# A nanobody against a DUF4377 domain protein: the loops that meet the target

The target was the DUF4377 domain-containing protein from Dokdonia: MKYKLFFFLISILAISCTADDDTEVQIRLANISEFDYTNITIRNGISYEDLEAGEVSEYQTFESSYSYMFVQLVANQDTLFIQPIDFVGESLIRGGNYTYEIEANFENNDLGSLRAILVRD

The starting binder was a nanobody, with residues numbered straight along the chain: EVQLVESGGGQVETGGSLRLSCQASGSVSSIYIVAWFRQRPGKEREFVATINLKDGTTTYGSSVKGRFTISRDNAKSTVYLQMNSLKPEDTAVYYCYADTDRGGSWGQGTQVTVSS

In silico complex, binder last:
């Protein structure tokens, strides 16, 4: 039994070198509402271009992400938010391409609301 | 982590003014956005004002626009909410929220009571 143990050590080093790719994500936004979105800011103060109703943004790259993100945007003349709580005990999502589907809703006589779902592409 | 402490709440008559403070401690350089929210009795928490610390942009809820002003003092790691022309419907617990690279942090809240 010669040299199989040597290839195993190389494989361990290769796994270590790919750790950043395991959490790197490409995230785009989808406006799944009937309202145009402006002044779109998500986690870490990152901005996206304005999104007309039904429009999908370009991807942006992040080193890592959780499944929920902070959102601030204007829809129907109101500023709306998603505010995730501290991620203690949560796990980072696996690397890949994702669409953050964001819906503004004004059907109640309230100040409007956002909901969002992160979908792996 | 980031800790937020609100202060400056209290009781004031209709038409009066108060200034709330939100002092941040811990990893304060990780804060990108600070917001004020409020919770009226029996209501859900609602947006009041934001400041984006990267570009200084401010936004306001429609019910407070023109009466409230959000500002910052970076040297004190503090964000303020100047509340003028107060109304009884402004009575609420006011919460500071910070978005950070590790998710959001809330303060414990400060009570504002506006009497008729």
């Amino acid at each position: 039994m010669k040299y199989k143990l040597f290839f195993f050590l190389i494989s361990i080093l290769a796994i270590s070198c790919t750790a950043d790719d395991d959490t790197e994500v490409q995230i785009r936004l989808a406006n799944i509402s009937e309202f145009d979105y402006t002044n779109i800011t998500i986690r870490n103060g990152i901005s996206y271009e304005d999104l007309e109703a039904g429009e999908v943004s370009e991807y942006q790259t992040f080193e890592s992400s959780y499944s929920y993100m902070f959102v601030q945007l204007v829809a129907n003349q109101d500023t709306l938010f998603i505010q995730p709580i501290d991620f203690v005990g949560e796990s980072l999502i696996r690397g890949g391409n994702y669409t953050y589907e964001i819906e503004a809703n004004f059907e109640n006589n309230d100040l409007g609301s956002l909901r969002a779902i992160l979908v792996r592409d | 982590e980031v800790q937020l402490v609100e202060s400056g709440g209290g009781q004031v008559e209709t038409g009066g003014s108060l200034r709330l403070s939100c002092q941040a401690s811990g990893s304060v350089s990780s804060i990108y956005i600070v917001a004020w929210f409020r919770q009226r009795p029996g209501k859900e928490r609602e947006f009041v004002a934001t400041i984006n610390l990267k570009d200084g942009t401010t936004t306001y809820g429609s019910s407070v626009k023109g009466r409230f002003t959000i500002s910052r003092d970076n040297a004190k790691s503090t964000v303020y909410l100047q509340m003028n022309s107060l109304k009884p419907e402004d009575t609420a617990v006011y919460y500071c929220y910070a978005d950070t690279d590790r998710g959001g942090s809330w303060g414990q809240g400060t009570q504002v009571t506006v009497s008729s």

Every structure and every binding outcome in this talk was computed by structure prediction; none of it was measured.

## The first loop, CDR1

Let's begin with Tyr32Gln, a swap in the middle of CDR1, with the starting design as the parent. This design was predicted to bind worse, so the parent stayed. Neither version was placed reliably on the target, so there were no contacts to compare. What did change was the chemistry: glutamine is polar but lacks tyrosine's aromatic ring, and that loss may have mattered.

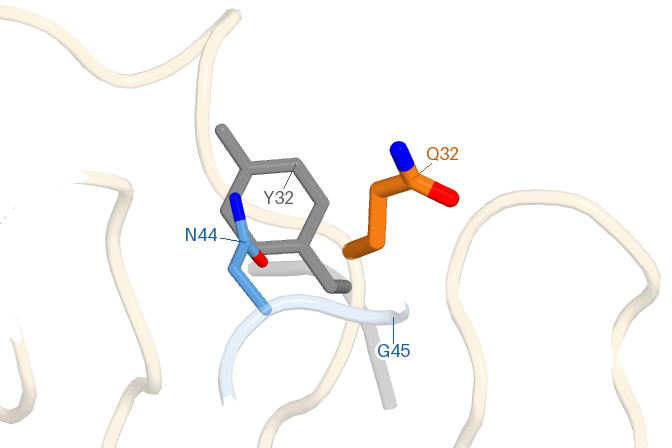
Close-up of Tyr32Gln near the target's Asn44 and Gly45, with the old side chain in gray, the new one in orange and the target's residues in blue. Each close-up shows one of several predicted models, with close polar atoms joined by dashes; the description keeps to bonds found in a majority of the models.

The next design carried Val28Ile, near the start of the same loop. The model saw it as about as likely to bind as the parent, which was kept. Isoleucine is only slightly larger than valine and just as greasy, and it made no lasting contact with the target. A small change far from the action probably had little to alter.

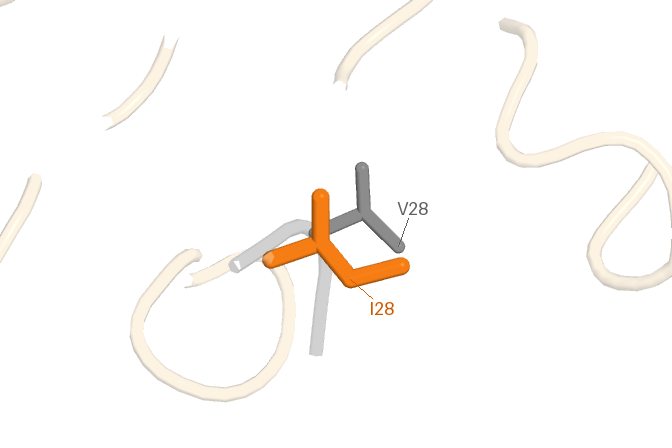
Close-up of Val28Ile, where no target residue is close enough to be drawn.

## The third loop, CDR3

Now to CDR3, and the swap Asp101His. By the model, this design was less likely to bind, and the parent remained in place. Aspartate's negative charge had given way to a larger ring, but with no dependable pose on either side, the contacts could not say why that hurt.

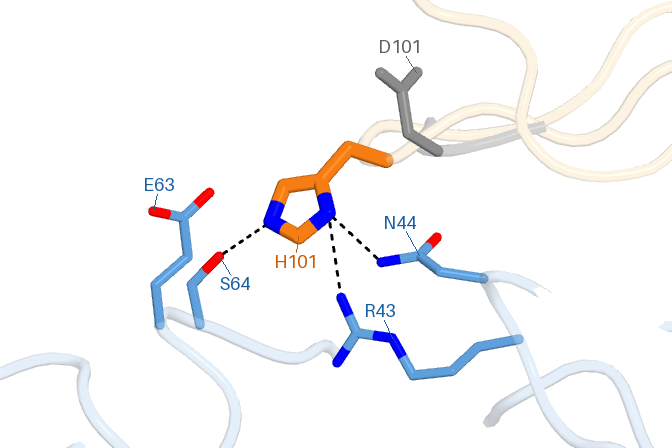
Close-up of Asp101His with the target's Arg43, Asn44, Glu63 and Ser64.

Two positions earlier in CDR3 came Asp99Tyr. It too was predicted to bind worse, and it was set aside. The swap traded a compact acid for a bulky aromatic. Size may have been the trouble, though again there was no trustworthy pose to test the idea against.

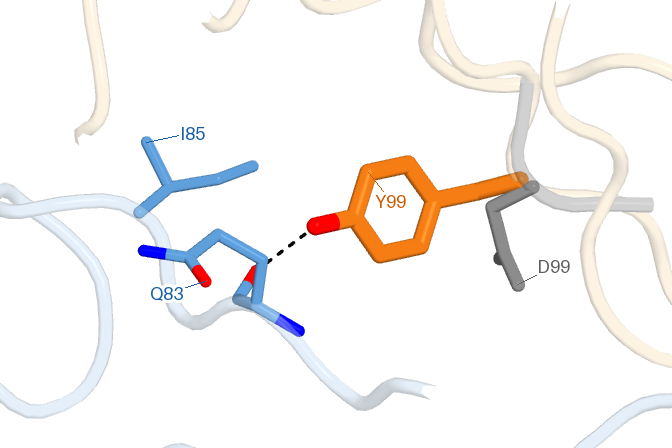
Close-up of Asp99Tyr, with the old binder laid onto the new pose, beside the target's Gln83 and Ile85.

Gly104Gln, further along the loop, put a long polar side chain where there had been none. The model rated this design less likely to bind, and the parent held. Glycine is the smallest and most flexible residue, so added bulk may have been unwelcome. No contacts were available to confirm it.

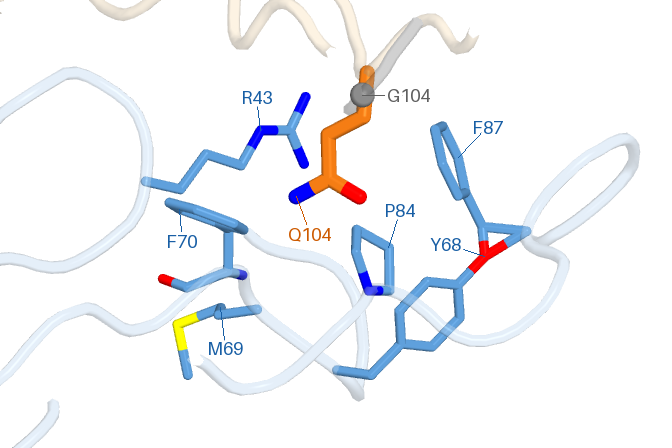
Close-up of Gly104Gln with the target's Arg43, Tyr68, Met69, Phe70, Pro84 and Phe87.

## Between the second and third loops

Over in CDR2, the swap was Thr58Ile. This design was predicted to bind far better, and it became the new parent. Curiously, Ile58 itself made no steady contact with the target. Isoleucine is greasier than threonine and may have helped the binder indirectly, but the contacts do not explain the gain.

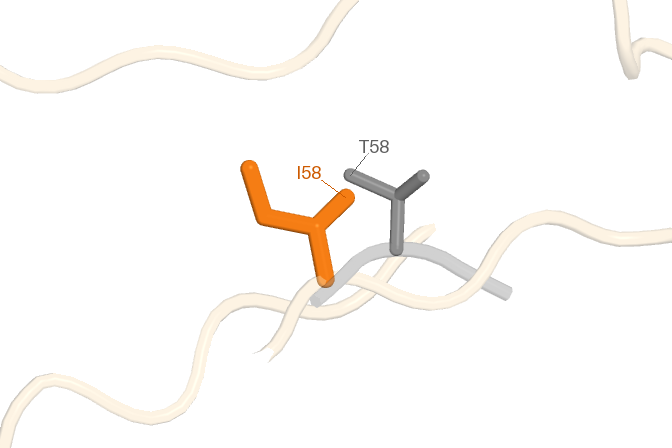
Close-up of Thr58Ile, where no target residue is close enough to be drawn.

Gly103Ser followed, back in CDR3 and built on the Thr58Ile parent. It was far less likely to bind, by the model, and was not carried forward. In the parent, Gly103 just grazed the target's Pro84 and Phe87; with serine, the confident placement was gone. Even a small side chain may have been too much in that spot.

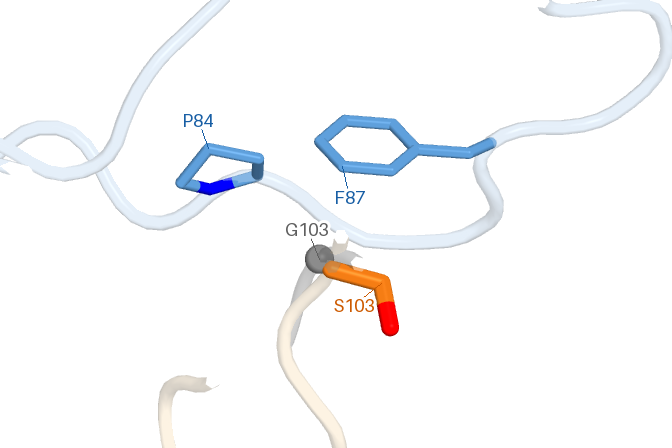
Close-up of Gly103Ser, with the variant laid onto the earlier design's pose, beside the target's Pro84 and Phe87.

Then Thr50His, at the start of CDR2. The predicted binding was far worse, so the parent stood. Thr50 had hydrogen-bonded to the target's Gln72 and rested against Gln72 and Phe81. With histidine, no reliable pose remained to hold those contacts. The larger ring probably did not fit where threonine had sat.

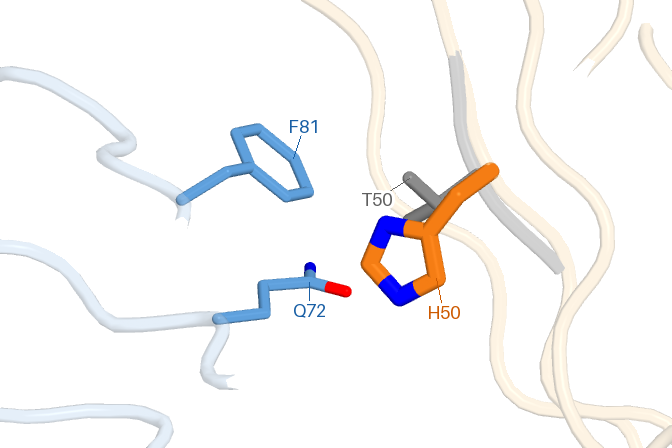
Close-up of Thr50His, with the variant laid onto the earlier design's pose, beside the target's Gln72 and Phe81.

Position 103 came up again, this time as Gly103Tyr. The model made this design much less likely to bind, and the parent was unchanged. The glycine's light touch on Pro84 and Phe87 was lost along with the pose. Tyrosine is far bulkier than serine, and its failure fits the same inference: little room for a side chain.

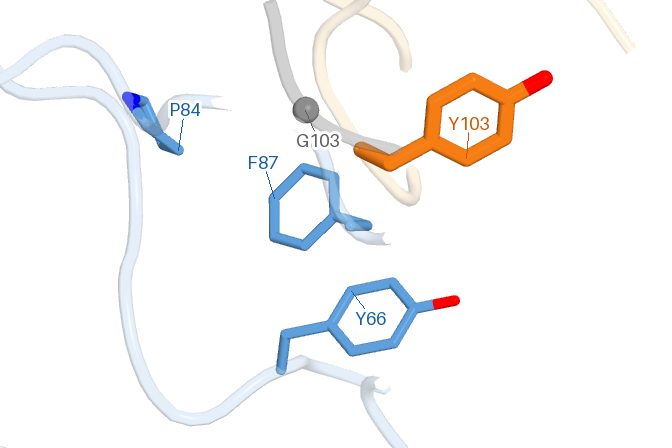
Close-up of Gly103Tyr with the target's Tyr66, Pro84 and Phe87.

Right next door was Arg102Glu, which reversed a charge. This design was predicted to bind far better, and it took over as parent. Residue 102 had only brushed the target's Tyr66 and Phe87; as glutamate it brushed Ile85, Asp86 and Phe87 instead.

The larger changes lay elsewhere. Asp55 gained a hydrogen bond to Ser47, Thr59 gained one to Asn39, and the backbones of Gly104 and the target's Ile85 became bonded. In exchange, Phe37 no longer packed on Gln83, Thr50 left Phe81, and Asp101 gave up a backbone hydrogen bond to Arg43. The gain may have come from this resettling, since charge does not obviously explain an acid near Asp86.

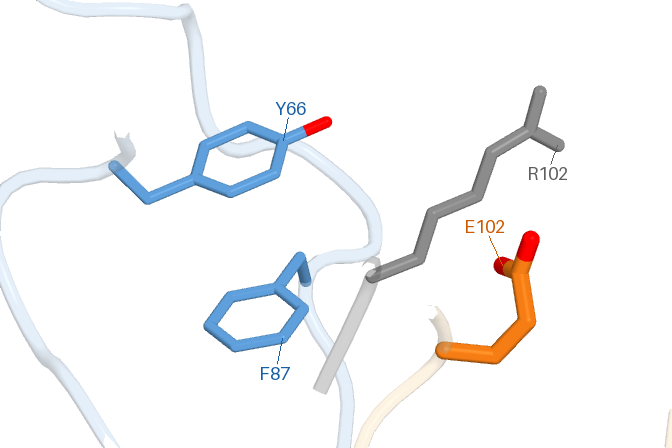
Close-up of Arg102Glu with the target's Tyr66 and Phe87.

## Back and forth between the first and second loops

With that parent, Tyr32 was revisited as Tyr32Arg. The design was much less likely to bind, by the model, and was dropped. Here there was a pose to learn from: Tyr32 had hydrogen-bonded to the target's Asn44 and packed against it. Arginine can hydrogen-bond too, but it is charged and not aromatic, which suggests that polarity alone was not enough.

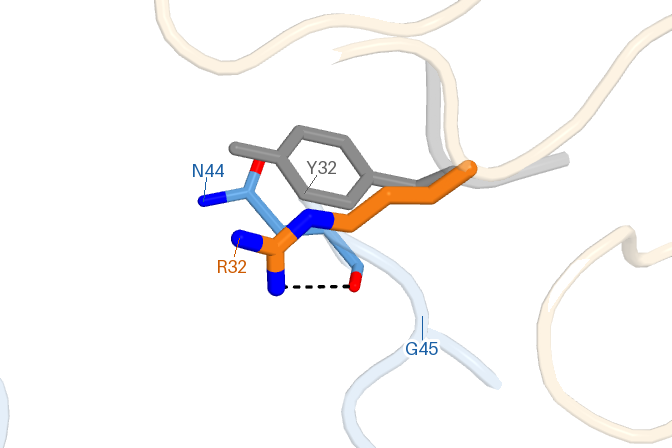
Close-up of Tyr32Arg with the target's Asn44 and Gly45.

In CDR2, Lys54Val swapped a long charged side chain for a short greasy one. Its predicted binding was about the same, and the parent was kept. Lysine had lain against the target's Ile46, while valine lay against neighboring Gly45. Lysine's charge, it seems, was not essential here.

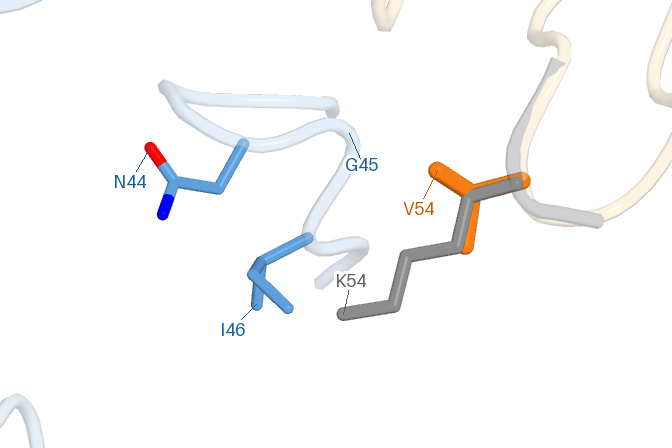
Close-up of Lys54Val with the target's Asn44, Gly45 and Ile46.

Ile33Val, beside Tyr32 in CDR1, trimmed a greasy side chain slightly. This design was predicted to bind better, and it became the parent. Ile33 had packed on the target's Thr41 and Phe70; Val33 kept only Phe70. Meanwhile, Tyr32 picked up packing on Gly45, and Asn52 gained a hydrogen bond to Thr41. The smaller side chain may have let its neighbors settle better.

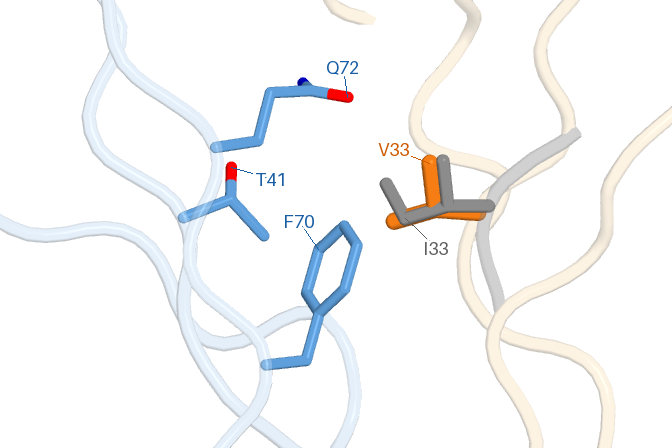
Close-up of Ile33Val with the target's Thr41, Phe70 and Gln72.

Lysine 54 was then tried as Lys54His. By the model, binding became far less likely, and the parent was retained. The packing on Ile46 went, and so did the confident pose. Histidine brought a ring in place of a flexible chain, but the contacts do not show why it fared so much worse than valine had.

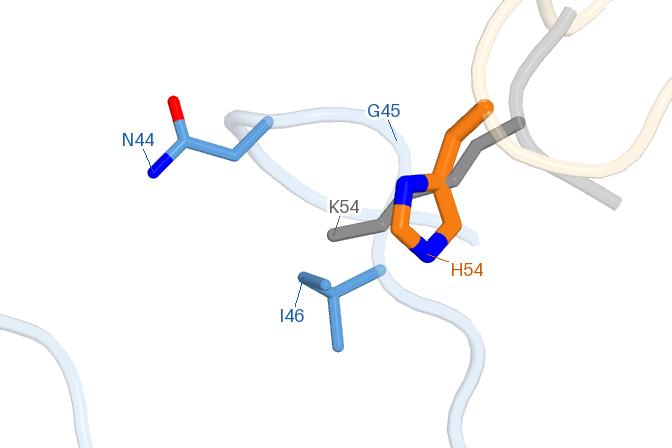
Close-up of Lys54His with the target's Asn44, Gly45 and Ile46.

Tyr32Leu returned to CDR1. The design was predicted to bind far worse and went no further. By now, Tyr32 hydrogen-bonded to Asn44 and packed on both Asn44 and Gly45. Leucine is greasy but cannot form a side-chain hydrogen bond, so bulk alone was probably not enough either.

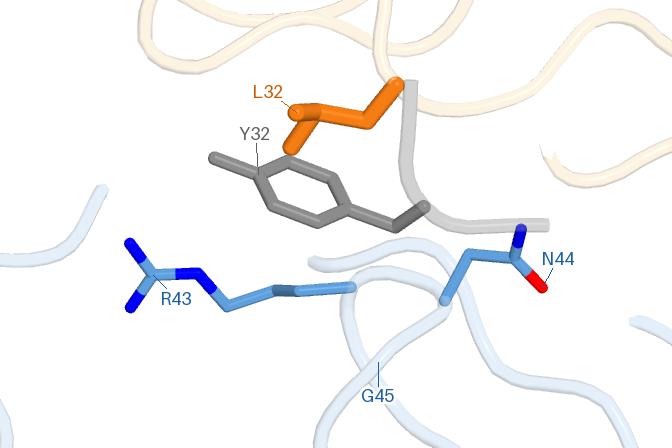
Close-up of Tyr32Leu with the target's Arg43, Asn44 and Gly45.

## The third loop and its neighbor in the first

Glu102Asp shortened the acid in CDR3 while keeping its charge. The model called it even with the parent, which stayed. Both acids skimmed the same three target residues, Ile85, Asp86 and Phe87. With contacts that light, the length of the side chain probably counted for little.

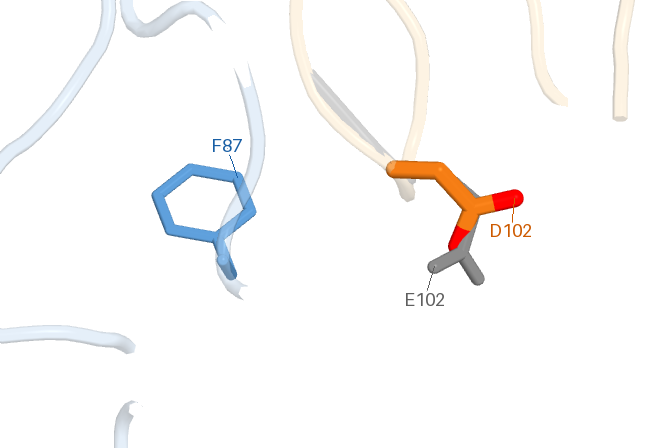
Close-up of Glu102Asp with the target's Phe87.

Val33Gly stripped the side chain from position 33. This design was far less likely to bind, by the model, and the parent survived. Valine had packed on the target's Phe70, and glycine has no side chain to do that. Some greasy bulk appears to have been needed.

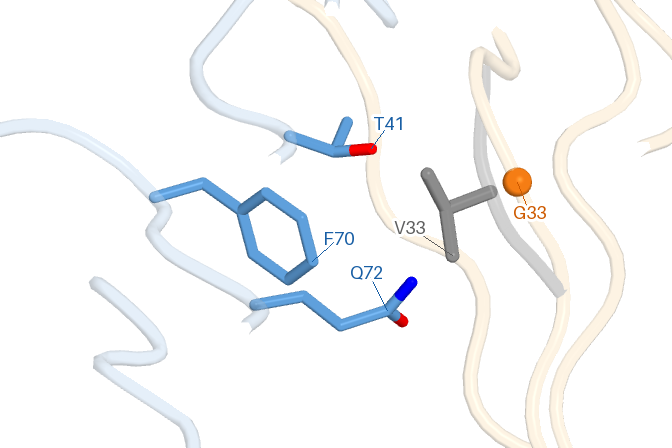
Close-up of Val33Gly, with the variant laid onto the earlier design's pose, beside the target's Thr41, Phe70 and Gln72.

Gly103Asn placed a polar, mid-sized side chain in CDR3. Predicted binding was far worse, and the swap was rejected. Gly103 had lightly touched Pro84, Ile85, Asp86 and Phe87, and no confident pose survived the change. Serine, tyrosine and asparagine differ in size and character, so simple lack of space remains the likeliest reading.

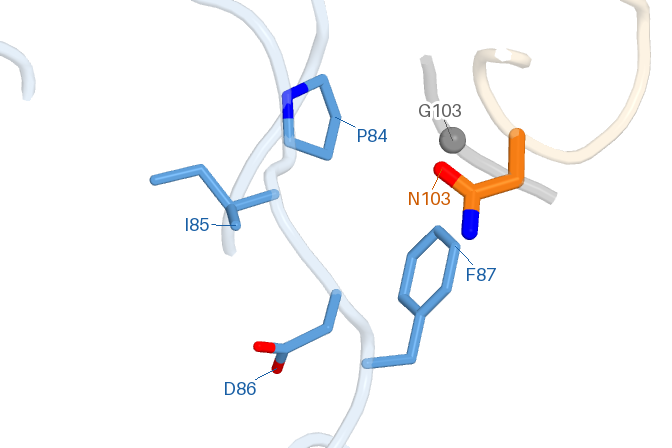
Close-up of Gly103Asn with the target's Pro84, Ile85, Asp86 and Phe87.

The overall best was therefore the parent carrying Thr58Ile, Arg102Glu and Ile33Val, which the model rated far more likely to bind than the starting design: EVQLVESGGGQVETGGSLRLSCQASGSVSSIYVVAWFRQRPGKEREFVATINLKDGTITYGSSVKGRFTISRDNAKSTVYLQMNSLKPEDTAVYYCYADTDEGGSWGQGTQVTVSS

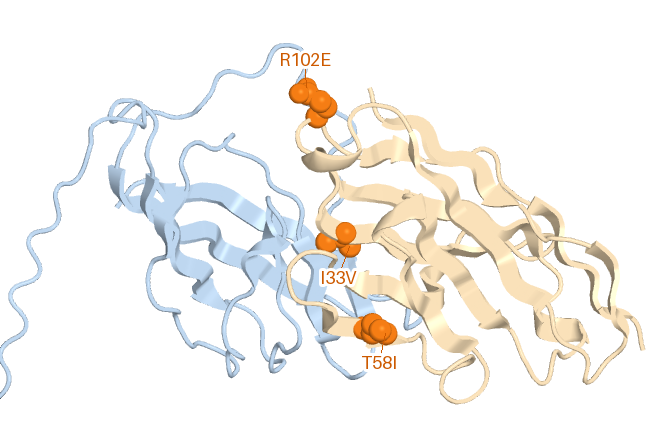
The whole final complex, with the target in pale blue, the binder in pale orange and the side chains that differ from the start as orange spheres.

## What this target wants from a binder

In CDR1, the predictions favor tyrosine at 32, aromatic and able to hydrogen-bond, against Asn44 and Gly45; glutamine, arginine and leucine all fell short. Next to it, they favor a modest greasy side chain at 33 to cover Phe70, with valine ahead of isoleucine and glycine to be avoided.

In CDR2, they favor a small polar threonine at 50, bonded to Gln72, rather than histidine. Position 54 accepted lysine or valine but not histidine. Isoleucine at 58 helped, for reasons the contacts leave open. Asn52, Asp55 and Thr59 supplied hydrogen bonds to Thr41, Ser47 and Asn39, with Asn52 also reaching the backbone of Gly45. Behind them, the framework's Phe37 and Phe47 packed on Phe81, and Phe47 also on Thr79. None of these five was tested by a swap.

In CDR3, the predictions favor bare glycine at 103 and an acid, long or short, at 102 rather than arginine. Gly104 paired by backbone with Pro84 and Ile85, Asp101 hydrogen-bonded to Asn44, and Asp99 packed on Phe70. Keeping all three looks sensible, but more tentatively, because their swaps were judged before there was a confident pose.